# Minibinder substitutions against a ParD family antitoxin

The site on this target, a type II toxin-antitoxin system ParD family antitoxin from Nitrosomonas, mixes greasy and charged side chains along two helices joined by an acidic loop. A binder has to cover the nonpolar surface without stranding the neighbouring charges away from water or a partner. All structures and binding outcomes here are computed predictions, and none is measured in an experiment.

Target sequence: MTKQSVNFTPPNDDWLNAKVASKEYPNKTDIINDLIRREREREEKFKILKAAIEKGLASDITDDNVLDIMQRVEKRMIENGTLPDTSRG

Starting binder, 63 residues in three helices: GPIPEPFEQAVEAFYTYVKENPAEVTEEAMKLFEELAKKALKKGIMTEKEVKKAKKKVLKYIQ

In silico complex, binder last:
């Protein structure tokens, strides 16, 4: 565990105080660590997405039309319950 | 086909990311989509009309 002194701007400190007062978090330290952890997780998921896109772009062109590929994936994910069915034409 | 093509895997990864993340973080995903679209146009994989249609399909899950 590393201790650091930080200054918060008034709007940020007000927001942090409200979170502690609501008992969502026991203290400001837990809030800050949770925010940082969430951002680290978001960055990791984005890196995974970017790698998948780059791998797809580096591959040979498929015989399928790209829009047909997108529709096929979308339909599969709707049927699996991982995407909502937004049937707007 | 038995094994999804890398491009199909990229499409699935993109839809998964958009679904799992709040709308405020999907702006970064749209920047990746625009980079993908530029590369697809340059490689001749998609036309400008197809990119426009693809963007419409994605946008119904982001906004």
């Amino acid at each position: 565990m590393t201790k650091q002194s930080v200054n918060f701007t008034p709007p940020n400190d007000d927001w942090l105080n409200a979170k502690v007062a609501s008992k969502e978090y026991p203290n400001k330290t837990d809030i800050i660590n949770d925010l940082i952890r969430r951002e680290r997780e978001r960055e990791e998921k984005f890196k995974i997405l970017k790698a998948a896109i780059e791998k797809g772009l580096a591959s040979d062109i498929t015989d399928d039309n790209v829009l047909d590929i997108m529709q096929r994936v979308e339909k599969r994910m709707i049927e699996n319950g991982t995407l909502p069915d937004t049937s707007r034409g | 086909g038995p094994i999804p093509e890398p491009f199909e895997q990229a499409v699935e990864a993109f839809y998964t990311y958009v679904k799992e993340n709040p709308a405020e973080v999907t702006e970064e995903a749209m920047k990746l989509f625009e980079e993908l679209a530029k590369k697809a146009l340059k490689k001749g994989i998609m036309t400008e009309k197809e990119v426009k249609k693809a963007k419409k399909k994605v946008l119904k899950y982001i906004q």

Each candidate carries substitutions in the binder and is compared with the parent sequence, the best design up to that point.

## Helices 1 and 3 against the target helices

For the F14I/Y15L/K60Q variant, the interface is predicted to bind worse. In the parent, binder F14 rests on target L49, binder Y15 lies across target V73, E74, M77 and L83, and binder K60 pairs with target E74. The candidate has no reliable placement, so lost aromatic surface and lost charge are only possible explanations.

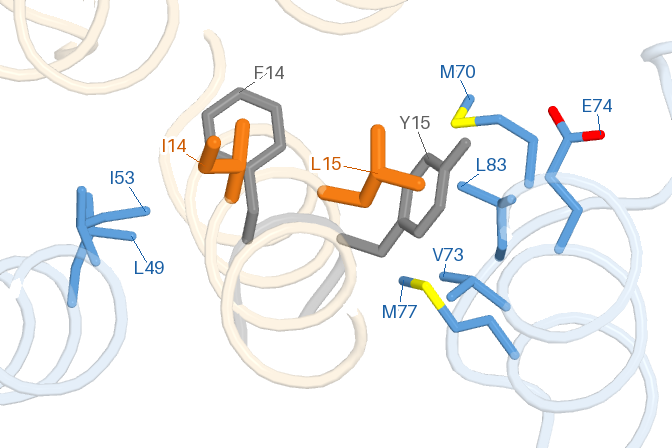
Y15L and F14I near target L49, V73, E74 and M77, with old side chains gray, new ones orange and target residues blue. In every panel, a dashed line is a polar contact in that particular model; the text goes by what most predictions agree on, which may be fewer bonds.

The A10F/E12Y/Y17M variant is expected to be less able to bind. In the parent, binder A10 meets target I53, binder E12 forms a salt bridge with target R76, and binder Y17 covers target K45, F46 and L49. The new pose is uncertain. Crowding at position 10 is plausible but cannot be separated from the other changes.

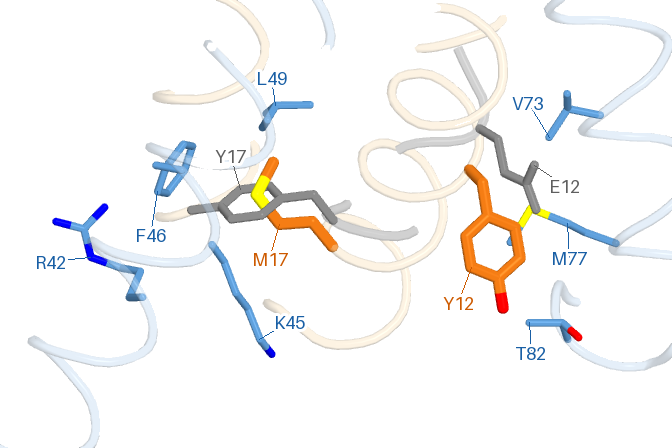
Y17M and E12Y with target K45, F46, L49, V73 and M77.

V11A/V25T/Y61R appears to have little effect on predicted binding, and the parent stays. Binder A11 still reaches target M70 and V73, while binder T25 picks up target R42. Binder R61 replaces tyrosine's hydrogen bond to target E74 with a salt bridge, but binder K60 loses its own bridge there, so the changes may cancel.

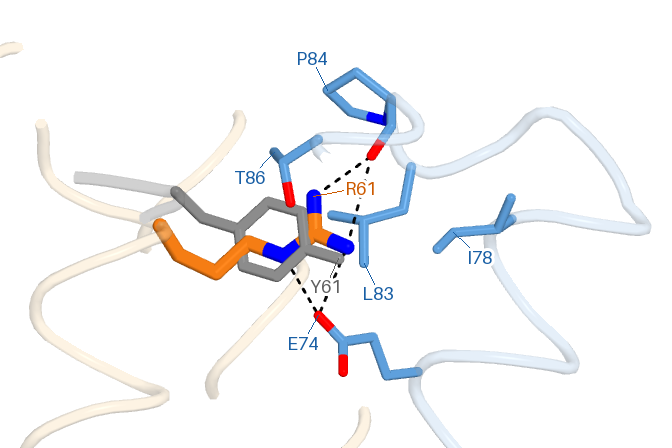
Y61R beside target E74, L83 and P84.

What E5S/E12Q/K57I does is boost predicted binding, and it becomes the parent sequence. Binder position 5 has no steady contact before or after. Binder Q12 keeps target M77 but gives up the bridge to target R76. Binder I57 only grazes the target, where lysine lay against target M70 and Q71 and paired with E74. These contacts do not explain the gain.

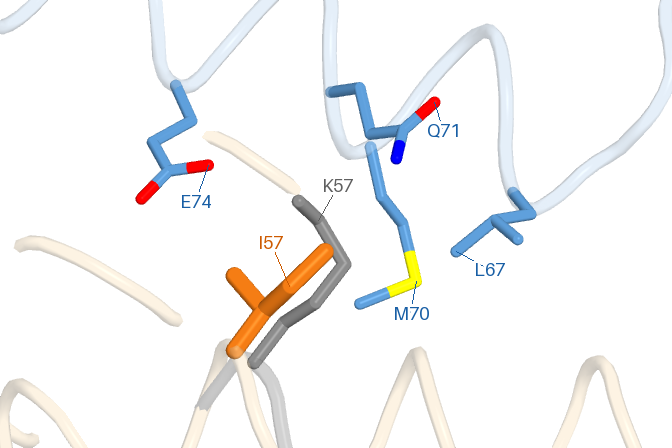
K57I beside target L67, M70, Q71 and E74.

For the A10K/A13T variant, modelled binding is far worse. In the parent, binder A10 sits against target A52 and I53, and binder A13 just reaches target L49. No dependable pose emerges for the candidate. A long, charged lysine probably suits the nonpolar spot at position 10 poorly, though threonine, a weaker helix former than alanine, may contribute.

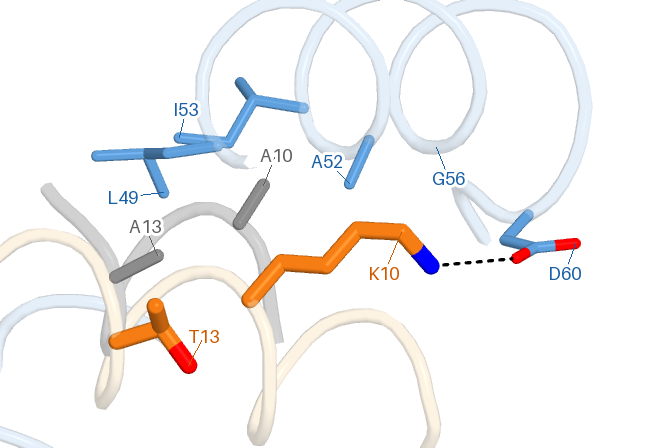
A10K and A13T with target L49, A52 and I53.

The F7I/K56Q variant is expected to be about as able to bind as the parent, and is not kept. Binder I7 holds target I61 and I69 and trades target V66 for G56, while binder position 56 stays off the interface. Another hydrophobic side chain seems acceptable at position 7 in this pose.

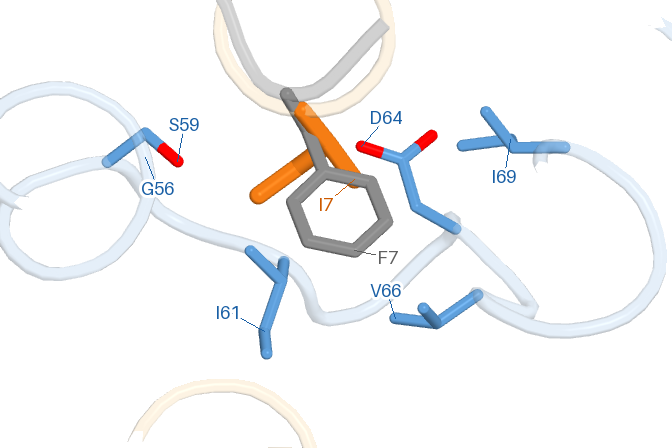
F7I among target G56, I61, V66 and I69.

V11F/K56H/I57Y appears to leave predicted binding about level, so the parent stands. The pose shifts, and binder Y57 forms a hydrogen bond with target E74. Binder F11 merely brushes target V73, whereas valine lay against both M70 and V73, and binder H56 makes no steady contact. A larger side chain does not necessarily pack more closely.

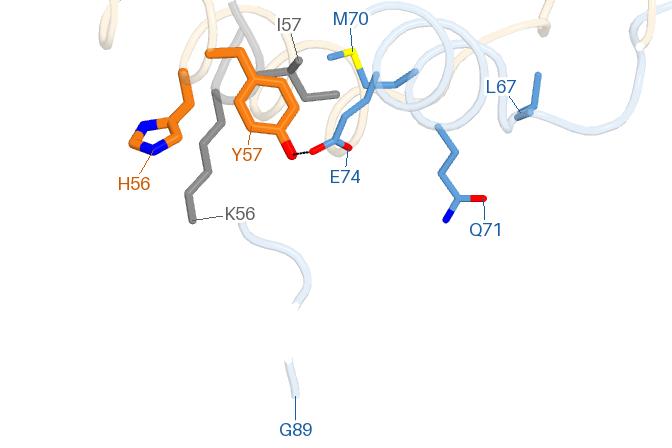
I57Y and K56H near target L67, M70, Q71 and E74.

## The face formed by helices 1 and 2

What A13L/A37L does is greatly boost predicted binding, and it is carried forward as the parent sequence. Binder L13 packs against target I48 and L49, where alanine hardly reached, and binder L37 makes a new contact with target V66. The leucines plausibly fill nonpolar space against both target helices, though neither is tested alone. The pose also moves: binder S5 hydrogen-bonds to target D63, binder F7 exchanges target I61 for T62, and binder E8 approaches the like-charged target D64.

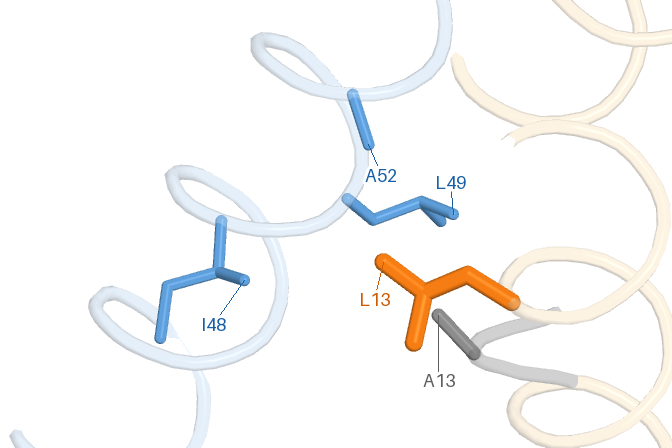
A13L beside target I48, L49 and A52.

For the Y15F/E24Q/M46I variant, the interface is predicted to bind worse. Binder F15 still lies on the target helix but lacks the hydroxyl that bonded to target E74. Binder Q24 loses the salt bridge to target K45, and binder I46 touches only target V66, where methionine spanned N65 to L67. Any of these losses could matter.

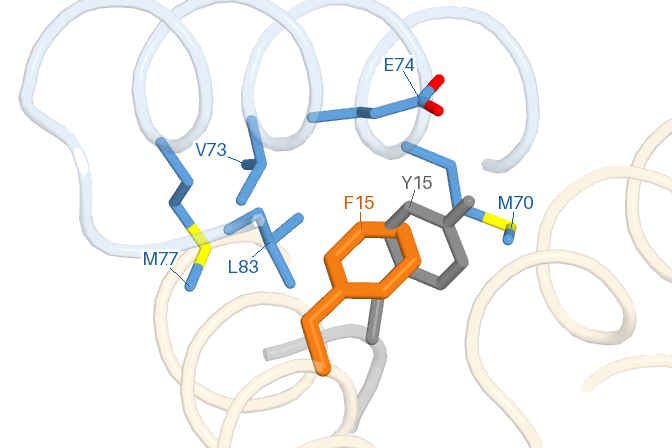
Y15F with target M70, V73, E74, M77 and L83.

The E28K/L36S variant is expected to leave the binder less able to bind. Binder K28 stays on target F46, but the charge reversal removes the salt bridge with target K50. Binder S36 keeps target L57 and lets go of I53, suggesting that a small polar residue covers this greasy patch poorly.

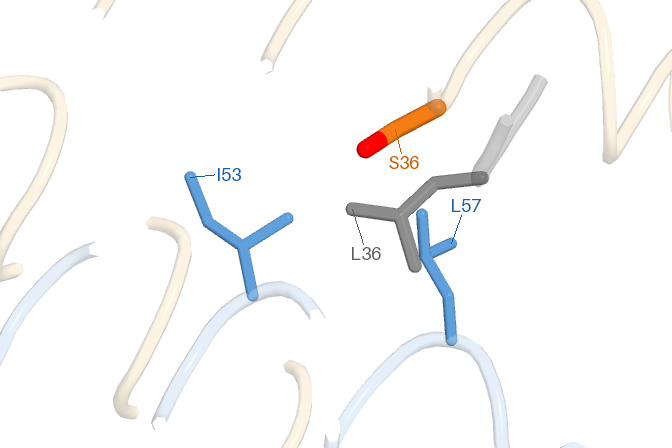
L36S facing target I53 and L57.

Y15E/K19A/A54S appears to impair predicted binding severely. Binder E15 pairs with target R76 but loses tyrosine's contacts with target M70 and E74. Binder A19 gives up both the bridge to target E74 and the packing against target M77 and L83. A new hydrogen bond from binder S54 to target E74 does not seem to compensate.

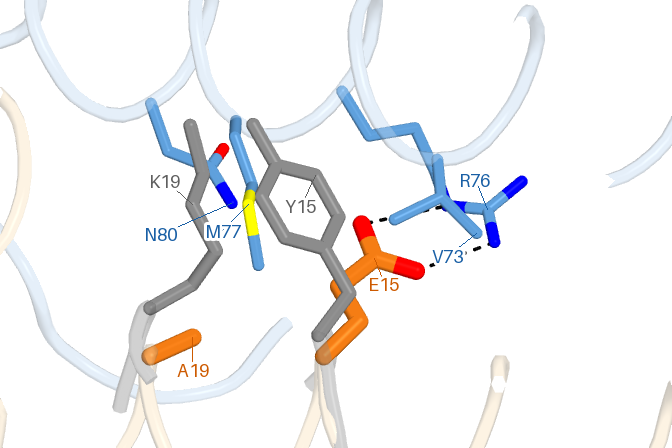
Y15E and K19A near target V73, R76 and M77, with the old binder laid onto the new pose.

## The target's acidic loop and its flanking helices

What E8S/I45V/E50D does is leave predicted binding much as it was, and the parent is retained. Binder S8 loses the salt bridge with target R72 but also removes a negative charge near target D64, possibly an even trade. Binder V45 covers less of the loop yet keeps its backbone hydrogen bond to target N65, and binder D50 bonds to N65 as glutamate did.

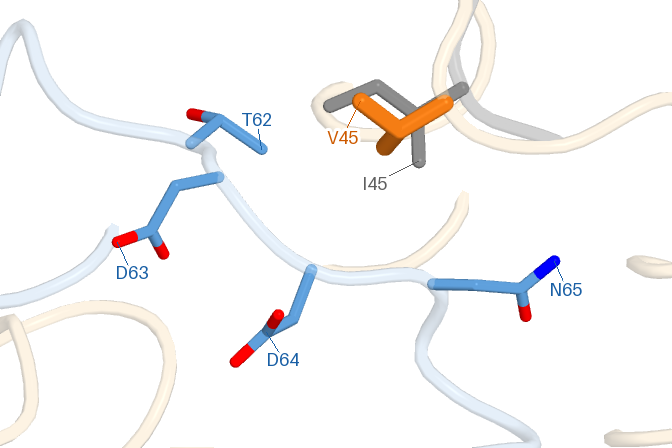
I45V along target T62, D63, D64 and N65.

For the N21E/L36I/A54V variant, computed binding is far worse. Binder E21 forms salt bridges with target R42 and K45 in place of a hydrogen bond to K45, binder I36 keeps target I53 and L57, and binder V54 adds target M70 to L67. These local contacts do not account for the drop. Elsewhere, binder S5 and F7 lose target D63 and T62 respectively, so the binder may be seated differently.

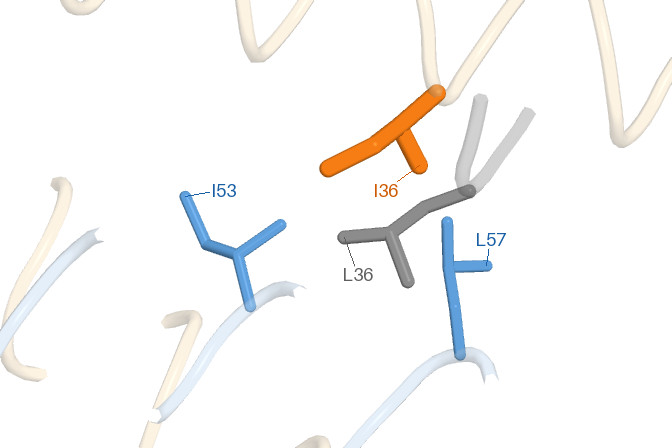
L36I facing target I53 and L57.

The V11A/Y15L/Y17W variant is predicted to be less able to bind. Binder A11 loses valine's hold on target V66 and I69, and binder L15 touches target E74 and M77 without tyrosine's hydrogen bond. Binder W17 extends its coverage to target R42 and F46, which apparently does not offset the losses.

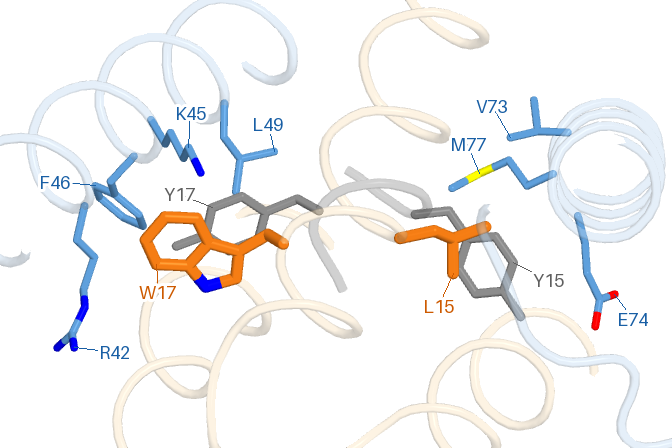
Y15L and Y17W with target R42, K45, F46, L49, E74 and M77.

F7T/E35Y/A40L appears to impair modelled binding sharply. Binder T7 hydrogen-bonds to target D63 and the G56 backbone, but abandons phenylalanine's packing against target T62, V66 and I69. Binder Y35 stays on target L57, and binder L40 presses on target D63 and V66, where alanine made only light contact with the target. Lost nonpolar burial at position 7 or crowding at 40 could be responsible.

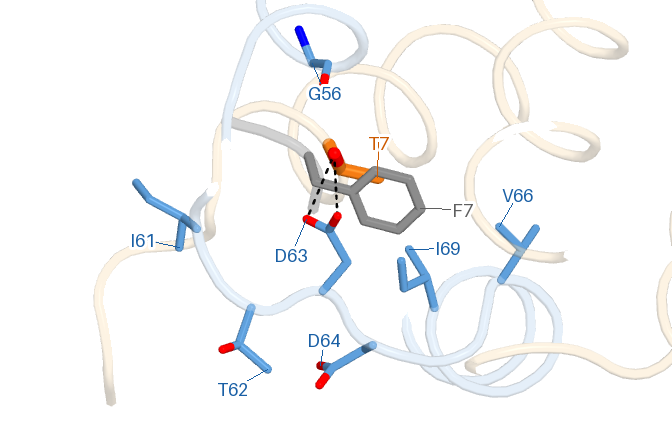
F7T among target G56, T62, D63, V66 and I69.

What V11A/T16K/V58L does is greatly reduce predicted binding. Binder A11 meets target V73 instead of V66 and I69, binder K16 only skims target M77 where threonine packed, and binder L58 sits more firmly on target M70. V11A was tolerated in a candidate from the starting sequence, so any cost it carries probably depends on the pose or the accompanying substitutions.

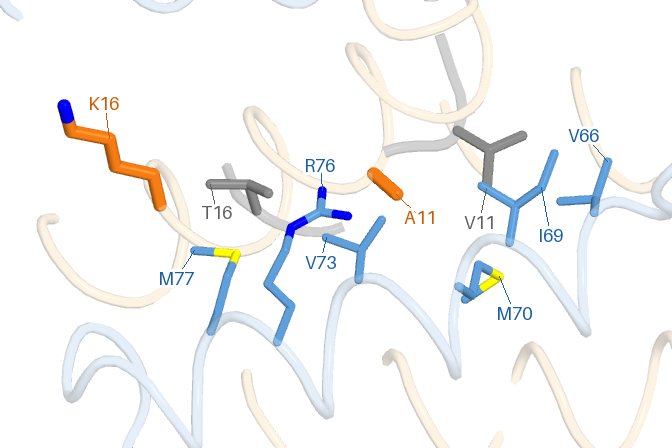
V11A and T16K with target V66, I69, V73 and M77.

For the A29I/E50M variant, the interface is expected to bind worse. Binder I29 reaches target F46 and L49, where alanine only grazed F46. Binder M50 remains beside target N65 but loses the hydrogen bond to it, along with the contact to target L67. Since aspartate preserves both, a hydrogen-bond acceptor may suit this position better.

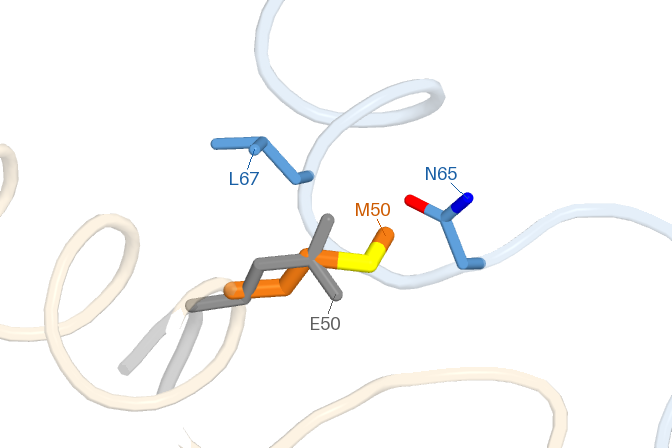
E50M beside target N65 and L67.

## The whole interface

The best design overall is the A13L/A37L candidate, which differs from the start by E5S/E12Q/A13L/A37L/K57I. It is predicted to bind far better than the starting binder, and its interface is modelled with confidence.

Its sequence: GPIPSPFEQAVQLFYTYVKENPAEVTEEAMKLFEELLKKALKKGIMTEKEVKKAKKIVLKYIQ

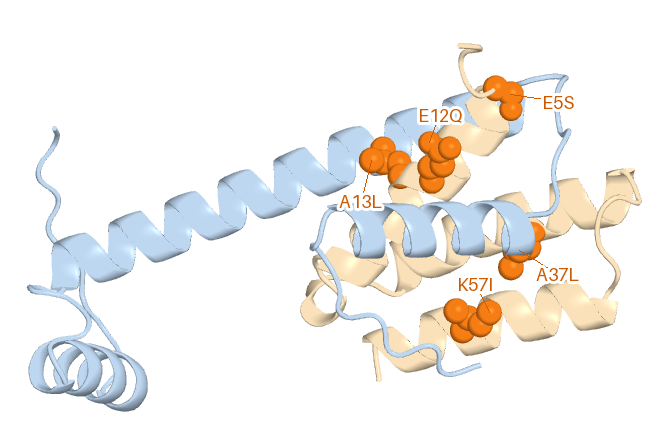
The final complex, with the target pale blue, the binder pale orange and side chains that differ from the start as orange spheres.

The predictions favor a broad hydrophobic face spanning both target helices, although grouped substitutions make each single-position preference an inference. Binder L13, F14, Y17, L32 and L36 cover the strip of target I48, L49, I53 and L57, with a small alanine at binder position 10. Binder F7, V11, F33, L37 and M46 gather around target V66. Leucines at 13 and 37, taken together, bring the largest predicted gain.

Around that face, the predictions favor matched polar partners: binder Y15 and K19 for target E74, binder E24 and E28 for target K45 and K50 respectively, and an acidic residue at binder position 50, together with the backbone at 45, for target N65. Binder positions 8 and 45 seem to tolerate smaller side chains.

They disfavor candidates that put bulk or charge at binder position 10, place small polar residues at 7 or 36, replace Y15, or break the charge pairs at 19, 24 or 28. Added salt bridges or larger side chains do not reliably improve predicted binding, and many of the weaker candidates also lose the contacts of binder S5 and F7 with the target's acidic loop.